Mutating an antibody against a Devosia DUF952 protein

The target is a DUF952 domain-containing protein from Devosia: MVYKIVSPGVWRLAQSSTAVPPMPVDQADGFIHLSTARQLNETLALHFAGRSEVVLLAVITSQIAGDLKWETSRGGDLFPHLYGVLPSQAIAWHQQIAVAVDGTCALPERVR

The starting antibody Fv, its residues marked HC (heavy chain) or LC (light chain) and numbered sequentially along each, is: VH: QVQLQQSGPELEKPGASVKISCKASGYTSRSYFTNWVKQSHGKSLEWIGLIFHGNGKTSYNQKFRGKATLTVDKSSSTAYMDLLSLTSEDSAVYFCARNDYFDYYLEYWGSGTPVTVSS VL: DIELTQSPAIMSASPGEKVTMTCSASSSGFYIHWYQQKSGTSPKRWIYDAYTLTSGVPGRFSGSGSGNSYSLTISSVEAEDDATYYCQQEQIKRQTFGSGTKVEIK

A model of the two together, with the target as the first chain:
């Protein structure tokens, strides 16, 4: 599993579409940003602090493997980058979560 | 609370250049896009371009290529717009506005920087 | 070129009237967003993701539409609704504003 964080509006569009729409940062960088379970807390704290409503998407890695690259990013760690479309059918589950103003978040236990 | 503080009014001669700034405060821990919007007196909003604070990548409305140049200083959370070769048609209020790294709507707006180009 | 066409450009209404304005996109893909601007001030996010009211926006406002055509409705206008309303849509590497609808309350 890799994970995508989207706005509720983008998730609503994805549910009536064959694909999850890219976020602004995905368009700017030219690939869809994804996270591993271990990378989620830092990503949420850096970009989503104080947001009461974000949607966590669990992505089936095997369904995107052909376009998935692991590339060095912040801190020198490898991050999953999807150079292609994120199919709505690749989403195993979704959950709305809240991020505290200090950047902390209680992730679902099924994040692993 | 996020606030966008813009530099003060500018009065310039034709042919001059001006650099206006937009400093974000309140939430400096999130990556975001700074958009610039022109509003001439009594006219609608025109999108000039955007810059991603994270890596400095830009996108411009074709109408403003060669007129506007967007830059950021990541360490100070400040975005800049340079307007070149000013004419009276550049007289307007210039807004900065911010969207977050995953939202397309412009959540926060500066109060605007009036630019007047004397004839 | 991708355009957002707003109509009408100007409308007048008396308090209590229902008003509707439209925003038509030349292409689709993402939701449109609405901004309110009062004279001498900066725009404010009003309705985002087509349907969602910004916190503090009165319940008399609503957003509707899908695909290429969206509307903003005020069910019963009040004097404080006197403003210009702009739609906005994101596109690949570009943001576009509509020309605006000026609502004048008599």
């Amino acid at each position: 599993m890799v994970y995508k964080i989207v706005s509720p509006g983008v998730w609503r569009l994805a549910q009536s579409s064959t694909a999850v729409p890219p976020m602004p940062v995905d368009q700017a960088d030219g690939f869809i940003h994804l996270s591993t379970a271990r990378q989620l807390n830092e990503t949420l704290a850096l970009h989503f602090a104080g947001r009461s409503e974000v949607v966590l998407l669990a992505v089936i890695t095997s369904q995107i493997a052909g376009d998935l690259k692991w590339e060095t990013s912040r801190g020198g760690d490898l991050f999953p980058h999807l150079y292609g479309v994120l199919p709505s059918q690749a989403i195993a589950w979704h959950q709305q979560i809240a991020v505290a103003v200090d950047g902390t978040c209680a992730l679902p236990e099924r994040v692993r | 609370q996020v606030q966008l503080q813009q530099s003060g009014p500018e009065l310039e001669k034709p042919g001059a250049s001006v650099k206006i700034s937009c400093k974000a405060s309140g939430y400096t821990s999130r990556s975001y896009f700074t958009n610039w919007v022109k509003q001439s007196h009594g006219k609608s909003l025109e999108w000039i371009g955007l810059i991603f604070h994270g890596n400095g990548k830009t996108s411009y409305n074709q109408k403003f290529r060669g007129k506007a140049t967007l830059t950021v200083d990541k360490s100070s959370s400040t975005a800049y717009m340079d307007l070149l070769s000013l004419t009276s048609e550049d007289s307007a209020v210039y807004f900065c506005a911010r969207n977050d790294y995953f939202d397309y709507y412009l959540e926060y707006w500066g109060s605007g920087t009036p630019v007047t180009v004397s004839s | 070129d991708i355009e957002l066409t707003q109509s009408p450009a100007i409308m007048s209404a008396s308090p209590g009237e229902k008003v509707t304005m439209t925003c038509s996109a030349s292409s689709s893909g993402f939701y449109i967003h609405w901004y309110q601007q009062k004279s001498g001030t900066s725009p404010k996010r009003w309705i985002y993701d087509a349907y969602t009211l910004t916190s503090g926006v009165p319940g008399r406002f609503s957003g509707s539409g899908s695909g290429n055509s969206y509307s903003l409705t005020i069910s019963s206008v009040e004097a404080e609704d006197d403003a210009t309303y702009y739609c906005q849509q994101e596109q690949i590497k570009r943001q576009t504003f509509g020309s605006g609808t000026k609502v004048e309350i008599k």

Every structure and outcome here is computed, and none is measured.

Does HC R30->W + HC D103->W + LC Y31->D improve binding?

Prediction: No, it makes binding worse. HC W30 loses the arginine's contact with target H47, and HC W103 replaces a salt bridge to target R51 with packing against S7, P8 and R51. LC D31 trades contact with target L13 for a salt bridge to R12. Any of these exchanges could be responsible.

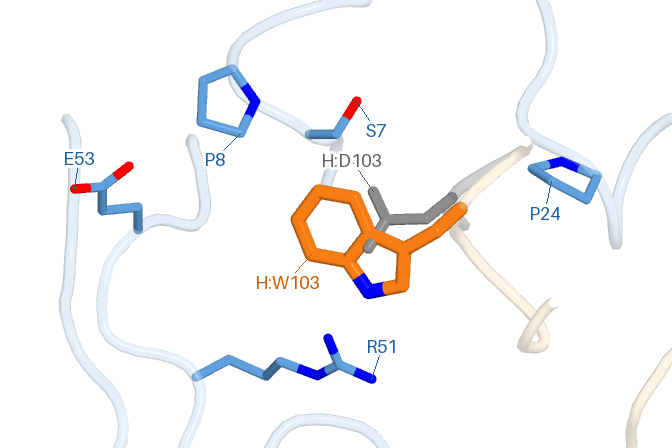
HC D103->W is shown with the old side chain gray, the new one orange, and target residues including S7, P8 and R51 blue. Throughout, dashed lines are the polar contacts of just the one model drawn; only those that persist from model to model count as bonds in the text.

Is LC F30->I at least as good as the incumbent, the best design so far?

Prediction: No, it falls short. Phenylalanine rests on target P21 and P22, whereas isoleucine meets L13 and P21. A flat ring may suit these prolines better. HC K57 also loses its hydrogen bond to the target A28 backbone.

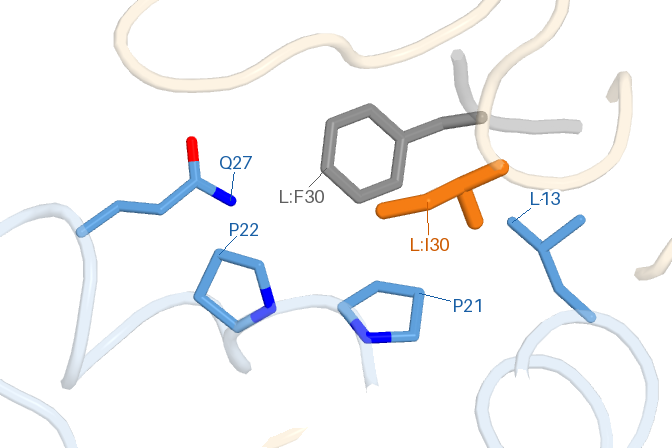
LC F30->I is shown beside target L13, P21 and P22.

How is binding affected by HC F102->R?

Prediction: Very negatively. This CDR-H3 phenylalanine nestles among target S7, M23, F48, R51 and V54. Arginine packs only against target H47 and F48 and brings a positive charge near R51. Lost hydrophobic contact and charge repulsion probably both contribute.

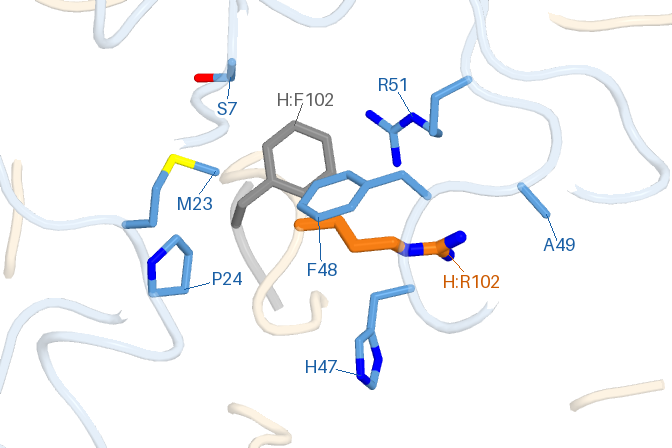
HC F102->R is shown among target M23, H47, F48 and R51.

Should HC Y101->Q bind worse than the incumbent?

Prediction: No, it should bind better, and it becomes the incumbent. Glutamine keeps the tyrosine's packing and backbone hydrogen bond with target V25, but hydrogen-bonds to target H47 where the ring only leaned on it. A flexible polar partner appears to suit that histidine.

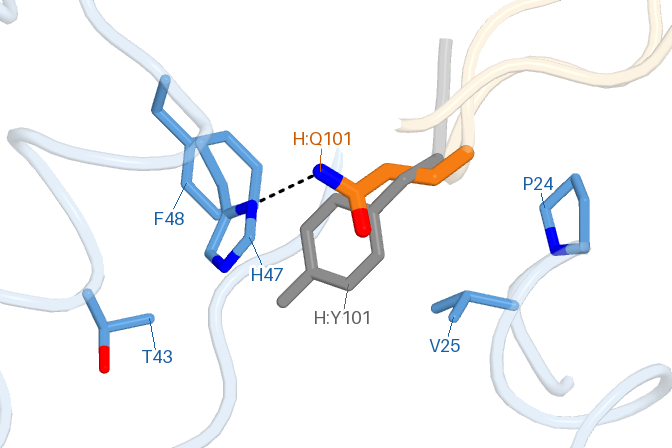
HC Y101->Q is shown with target V25 and H47.

What does HC Y104->T + LC Y31->W + LC D49->P do to binding strength?

Prediction: It decreases sharply. The mutant cannot be placed reliably on the target, so its contacts are unknown. Beforehand, HC Y104 lies along target M23, P24 and Q27 and hydrogen-bonds to Q27 and the P22 backbone, a span threonine is unlikely to cover. The LC mutations could also disturb packing around target G9.

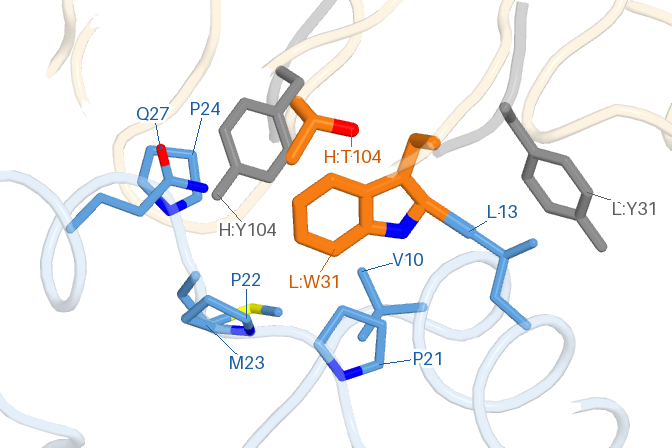
LC Y31->W + HC Y104->T is shown with target L13, P22, P24 and Q27.

If LC K93->T were the only difference from the incumbent, would binding remain the same?

Prediction: Yes, about the same, and lysine stays. The backbone hydrogen bond with target Q27 survives the swap, and threonine's added packing there brings no evident gain.

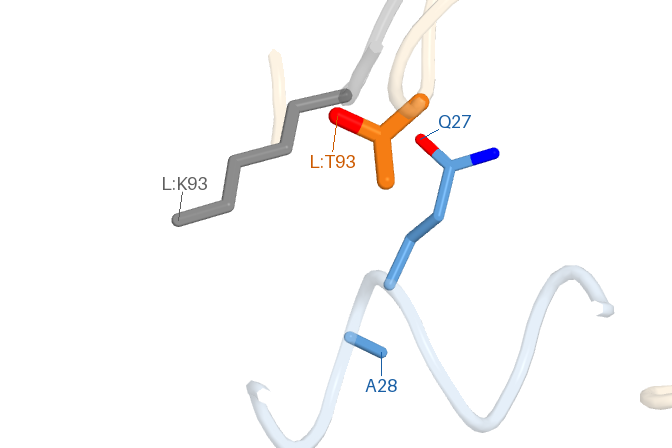
LC K93->T is shown near target Q27 and A28.

Does HC F33->Y improve binding?

Prediction: No, it makes binding far worse. Phenylalanine covers target P24, V25 and A28. Tyrosine gains a hydrogen bond to the P24 backbone, but both it and HC F52 lose touch with target V25. The hydroxyl may disrupt a close nonpolar fit.

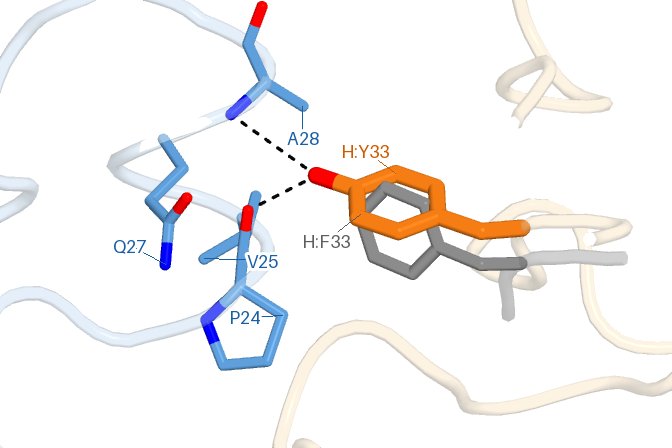
HC F33->Y is shown against target P24, V25 and A28.

Is HC S31->N + LC F30->Y + LC Y31->L + LC Q91->Y at least as good as the incumbent?

Prediction: Yes, it roughly matches it, but is not carried forward. LC Y30 gives up target P21 while LC Y91 picks it up. LC L31 keeps target G9 and exchanges R12 and L13 for V10. HC position 31 makes no lasting contact either way. Gains and losses may cancel.

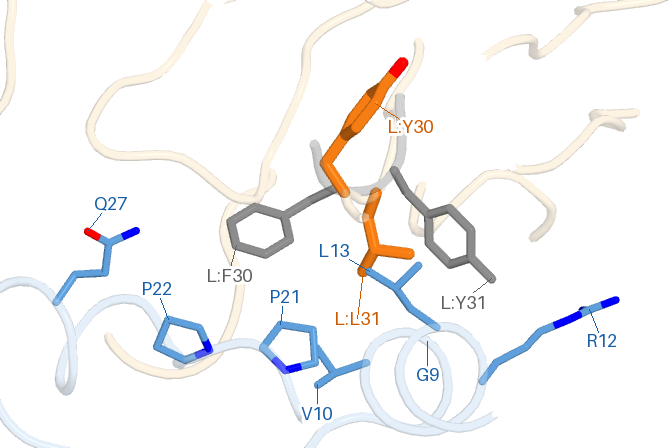
LC Y31->L + LC F30->Y is shown with target G9, V10, L13 and P21.

How is binding affected by LC I92->E?

Prediction: Positively, making this mutant the incumbent. Isoleucine only grazes target Q27 and glutamate has no stable contact, so the benefit seems indirect. Hydrogen bonds appear from LC E90 to target Q27 and from HC D103 to target S7, though LC K93 loses its bond to Q27.

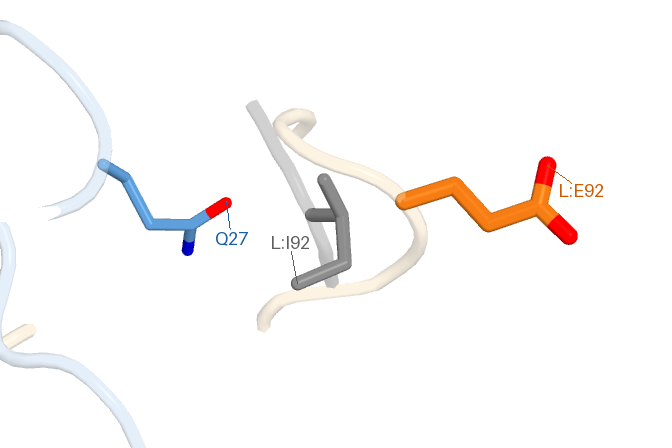
LC I92->E is shown with target Q27.

Should HC F33->I + HC Y104->L + LC G29->Y + LC D49->T bind worse than the incumbent?

Prediction: Yes, far worse. No trustworthy arrangement of the complex emerges. The mutations remove the HC F33 and HC Y104 rings that flank target P24, a plausible cause, although the LC changes near target G9 and L13 may share the blame.

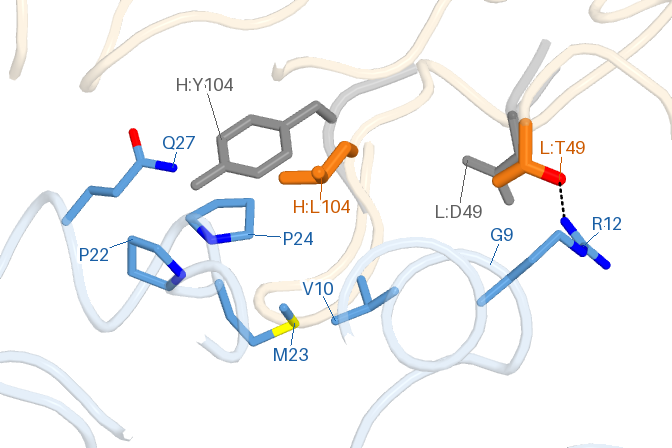
HC Y104->L + LC D49->T is shown with target G9, R12, P22 and P24.

What is the impact of HC K57->N + HC F102->L + HC D103->E + LC G29->P on binding strength?

Prediction: It decreases greatly. HC N57 loses the hydrogen bond to the target A28 backbone, and HC E103 keeps the salt bridge to target R51 but drops the bond to S7. HC L102 still meets target M23 and F48. LC P29 makes no lasting contact, though replacing glycine with proline could strain its loop. No single cause can be isolated.

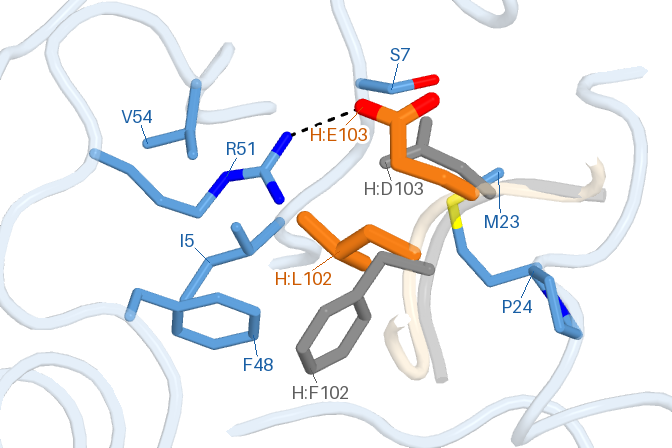
HC F102->L + HC D103->E is shown among target S7, M23, F48 and R51.

If HC N99->Q + LC E90->Y + LC K93->L were the only difference, would binding remain the same?

Prediction: No, it would increase, and this mutant takes over as incumbent. LC Y90 preserves a hydrogen bond to target Q27 while adding packing against P24 and Q27. LC L93 settles onto target Q27 and A28, where lysine hardly made contact. HC position 99 still just brushes target P24. Fuller coverage by CDR-L3 is a likely explanation, though the mutations are not tested separately.

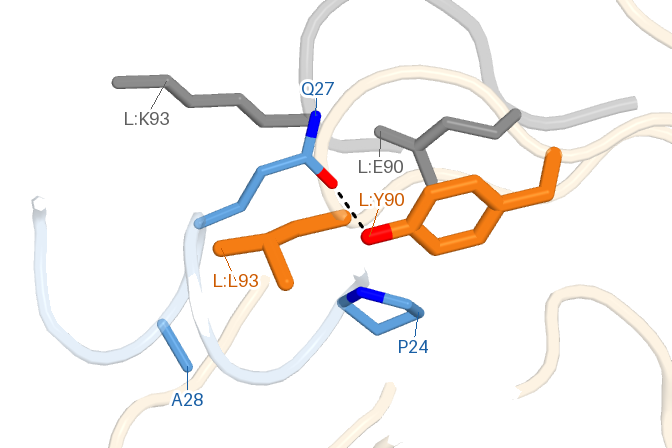
LC E90->Y + LC K93->L is shown beside target P24, Q27 and A28.

Does LC F30->V + LC Y31->L + LC A50->T + LC Y51->I improve binding?

Prediction: Yes, and all are carried forward. LC L31 gives up hydrogen bonds to target R12 and the L13 backbone, but adds V10 to its packing against G9 and L13. LC I51 gains contact with target R12, while LC positions 30 and 50 still make little or none. Together, the changes may fit this helix's nonpolar surface better.

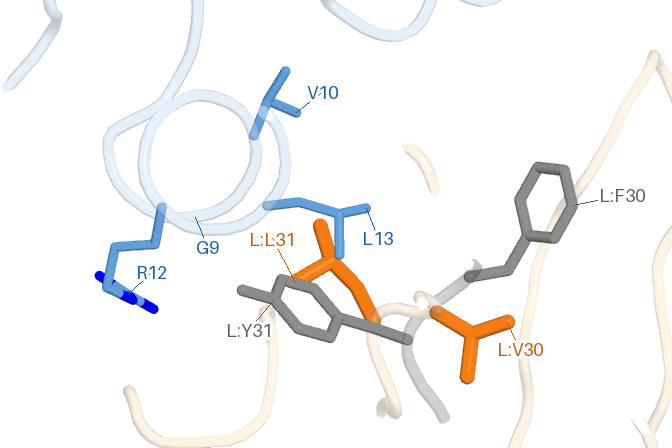
LC Y31->L + LC F30->V is shown along target G9, V10, R12 and L13.

Is HC D103->E at least as good as the incumbent?

Prediction: Yes, it roughly matches it, and aspartate stays. Either acid forms a salt bridge with target R51. Elsewhere, HC D100 loses its bridge to R51 while HC R30 gains a hydrogen bond to the target H47 backbone, perhaps an even trade.

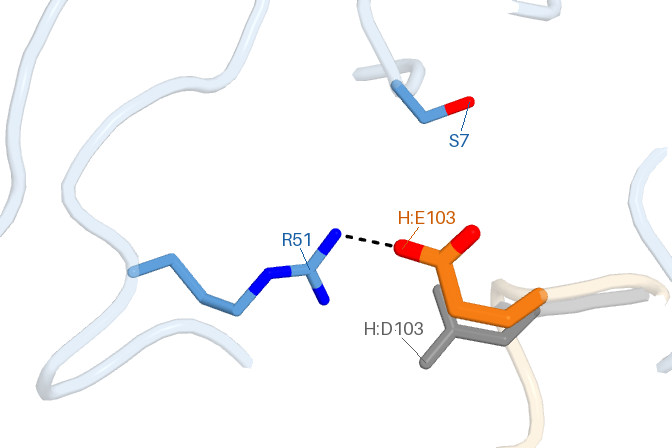
HC D103->E is shown with target S7 and R51.

How is binding affected by HC D103->W?

Prediction: It isn't, really, so the incumbent stands. Tryptophan forfeits the salt bridge but lies against target S7, F48, R51 and V54, while HC E107 now pairs with R51, possibly compensating. This hints that the first mutant suffered from its other mutations, although the surrounding design has since changed.

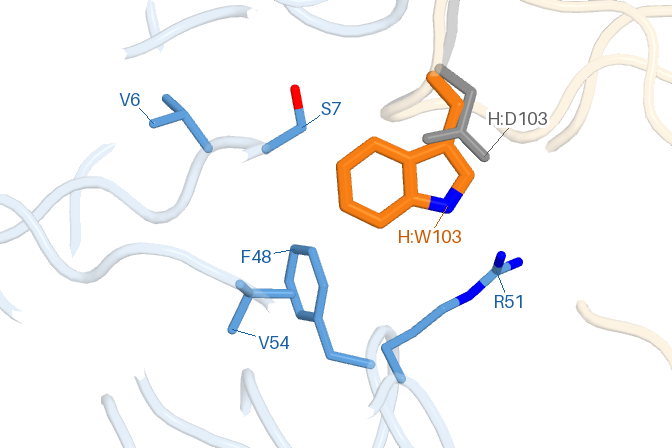
HC D103->W is shown among target S7, F48, R51 and V54.

Should HC F102->L + HC Y105->F + LC L31->F bind worse than the incumbent?

Prediction: No, about the same, and the incumbent remains. HC L102 keeps target M23 and F48, exchanging V25 and H47 for I5, V6 and R51. LC F31 covers the same residues as leucine, and HC F105 loses only a faint contact with target R51. Preserving hydrophobic character seems sufficient here.

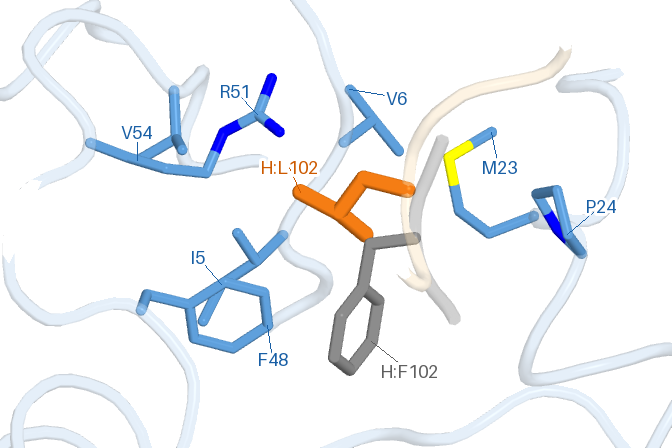
HC F102->L is shown among target I5, V6, M23 and F48.

The best design overall carries HC N99->Q + HC Y101->Q + LC F30->V + LC Y31->L + LC A50->T + LC Y51->I + LC E90->Y + LC I92->E + LC K93->L. It is predicted to bind far better than the start, with a confidently modelled interface.

Its sequence is: VH: QVQLQQSGPELEKPGASVKISCKASGYTSRSYFTNWVKQSHGKSLEWIGLIFHGNGKTSYNQKFRGKATLTVDKSSSTAYMDLLSLTSEDSAVYFCARQDQFDYYLEYWGSGTPVTVSS VL: DIELTQSPAIMSASPGEKVTMTCSASSSGVLIHWYQQKSGTSPKRWIYDTITLTSGVPGRFSGSGSGNSYSLTISSVEAEDDATYYCQQYQELRQTFGSGTKVEIK

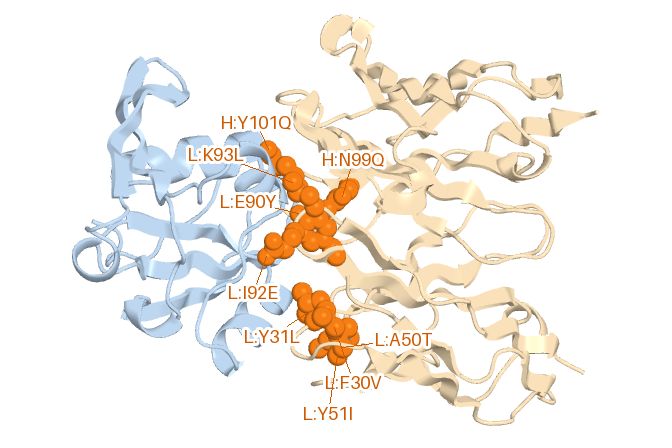
The final complex is shown with the target pale blue, the binder pale orange, and side chains that differ from the start as orange spheres.

The predictions favor a binder that packs closely around the target stretch from P22 to A28. They favor phenylalanine at HC 33 against target P24 and A28, glutamine at HC 101 to bond with target V25 and H47, and a hydrophobic side chain at HC 102 against target M23 and F48. Tyrosine at HC 104 also looks worth keeping, though it is replaced only alongside other mutations.

Around that core, the favored combinations put LC Y90 and LC L93 over target Q27, and nonpolar side chains at LC 31 and LC 51 along target G9 to L13. Target R51 has acidic partners in HC D100 and HC D103, although the latter position tolerates glutamate or tryptophan. The predictions argue against arginine at HC 102, a hydroxyl on the HC 33 ring, and isoleucine alone at LC 30 in the starting design. They also suggest that a new hydrogen bond helps most when the surrounding packing survives.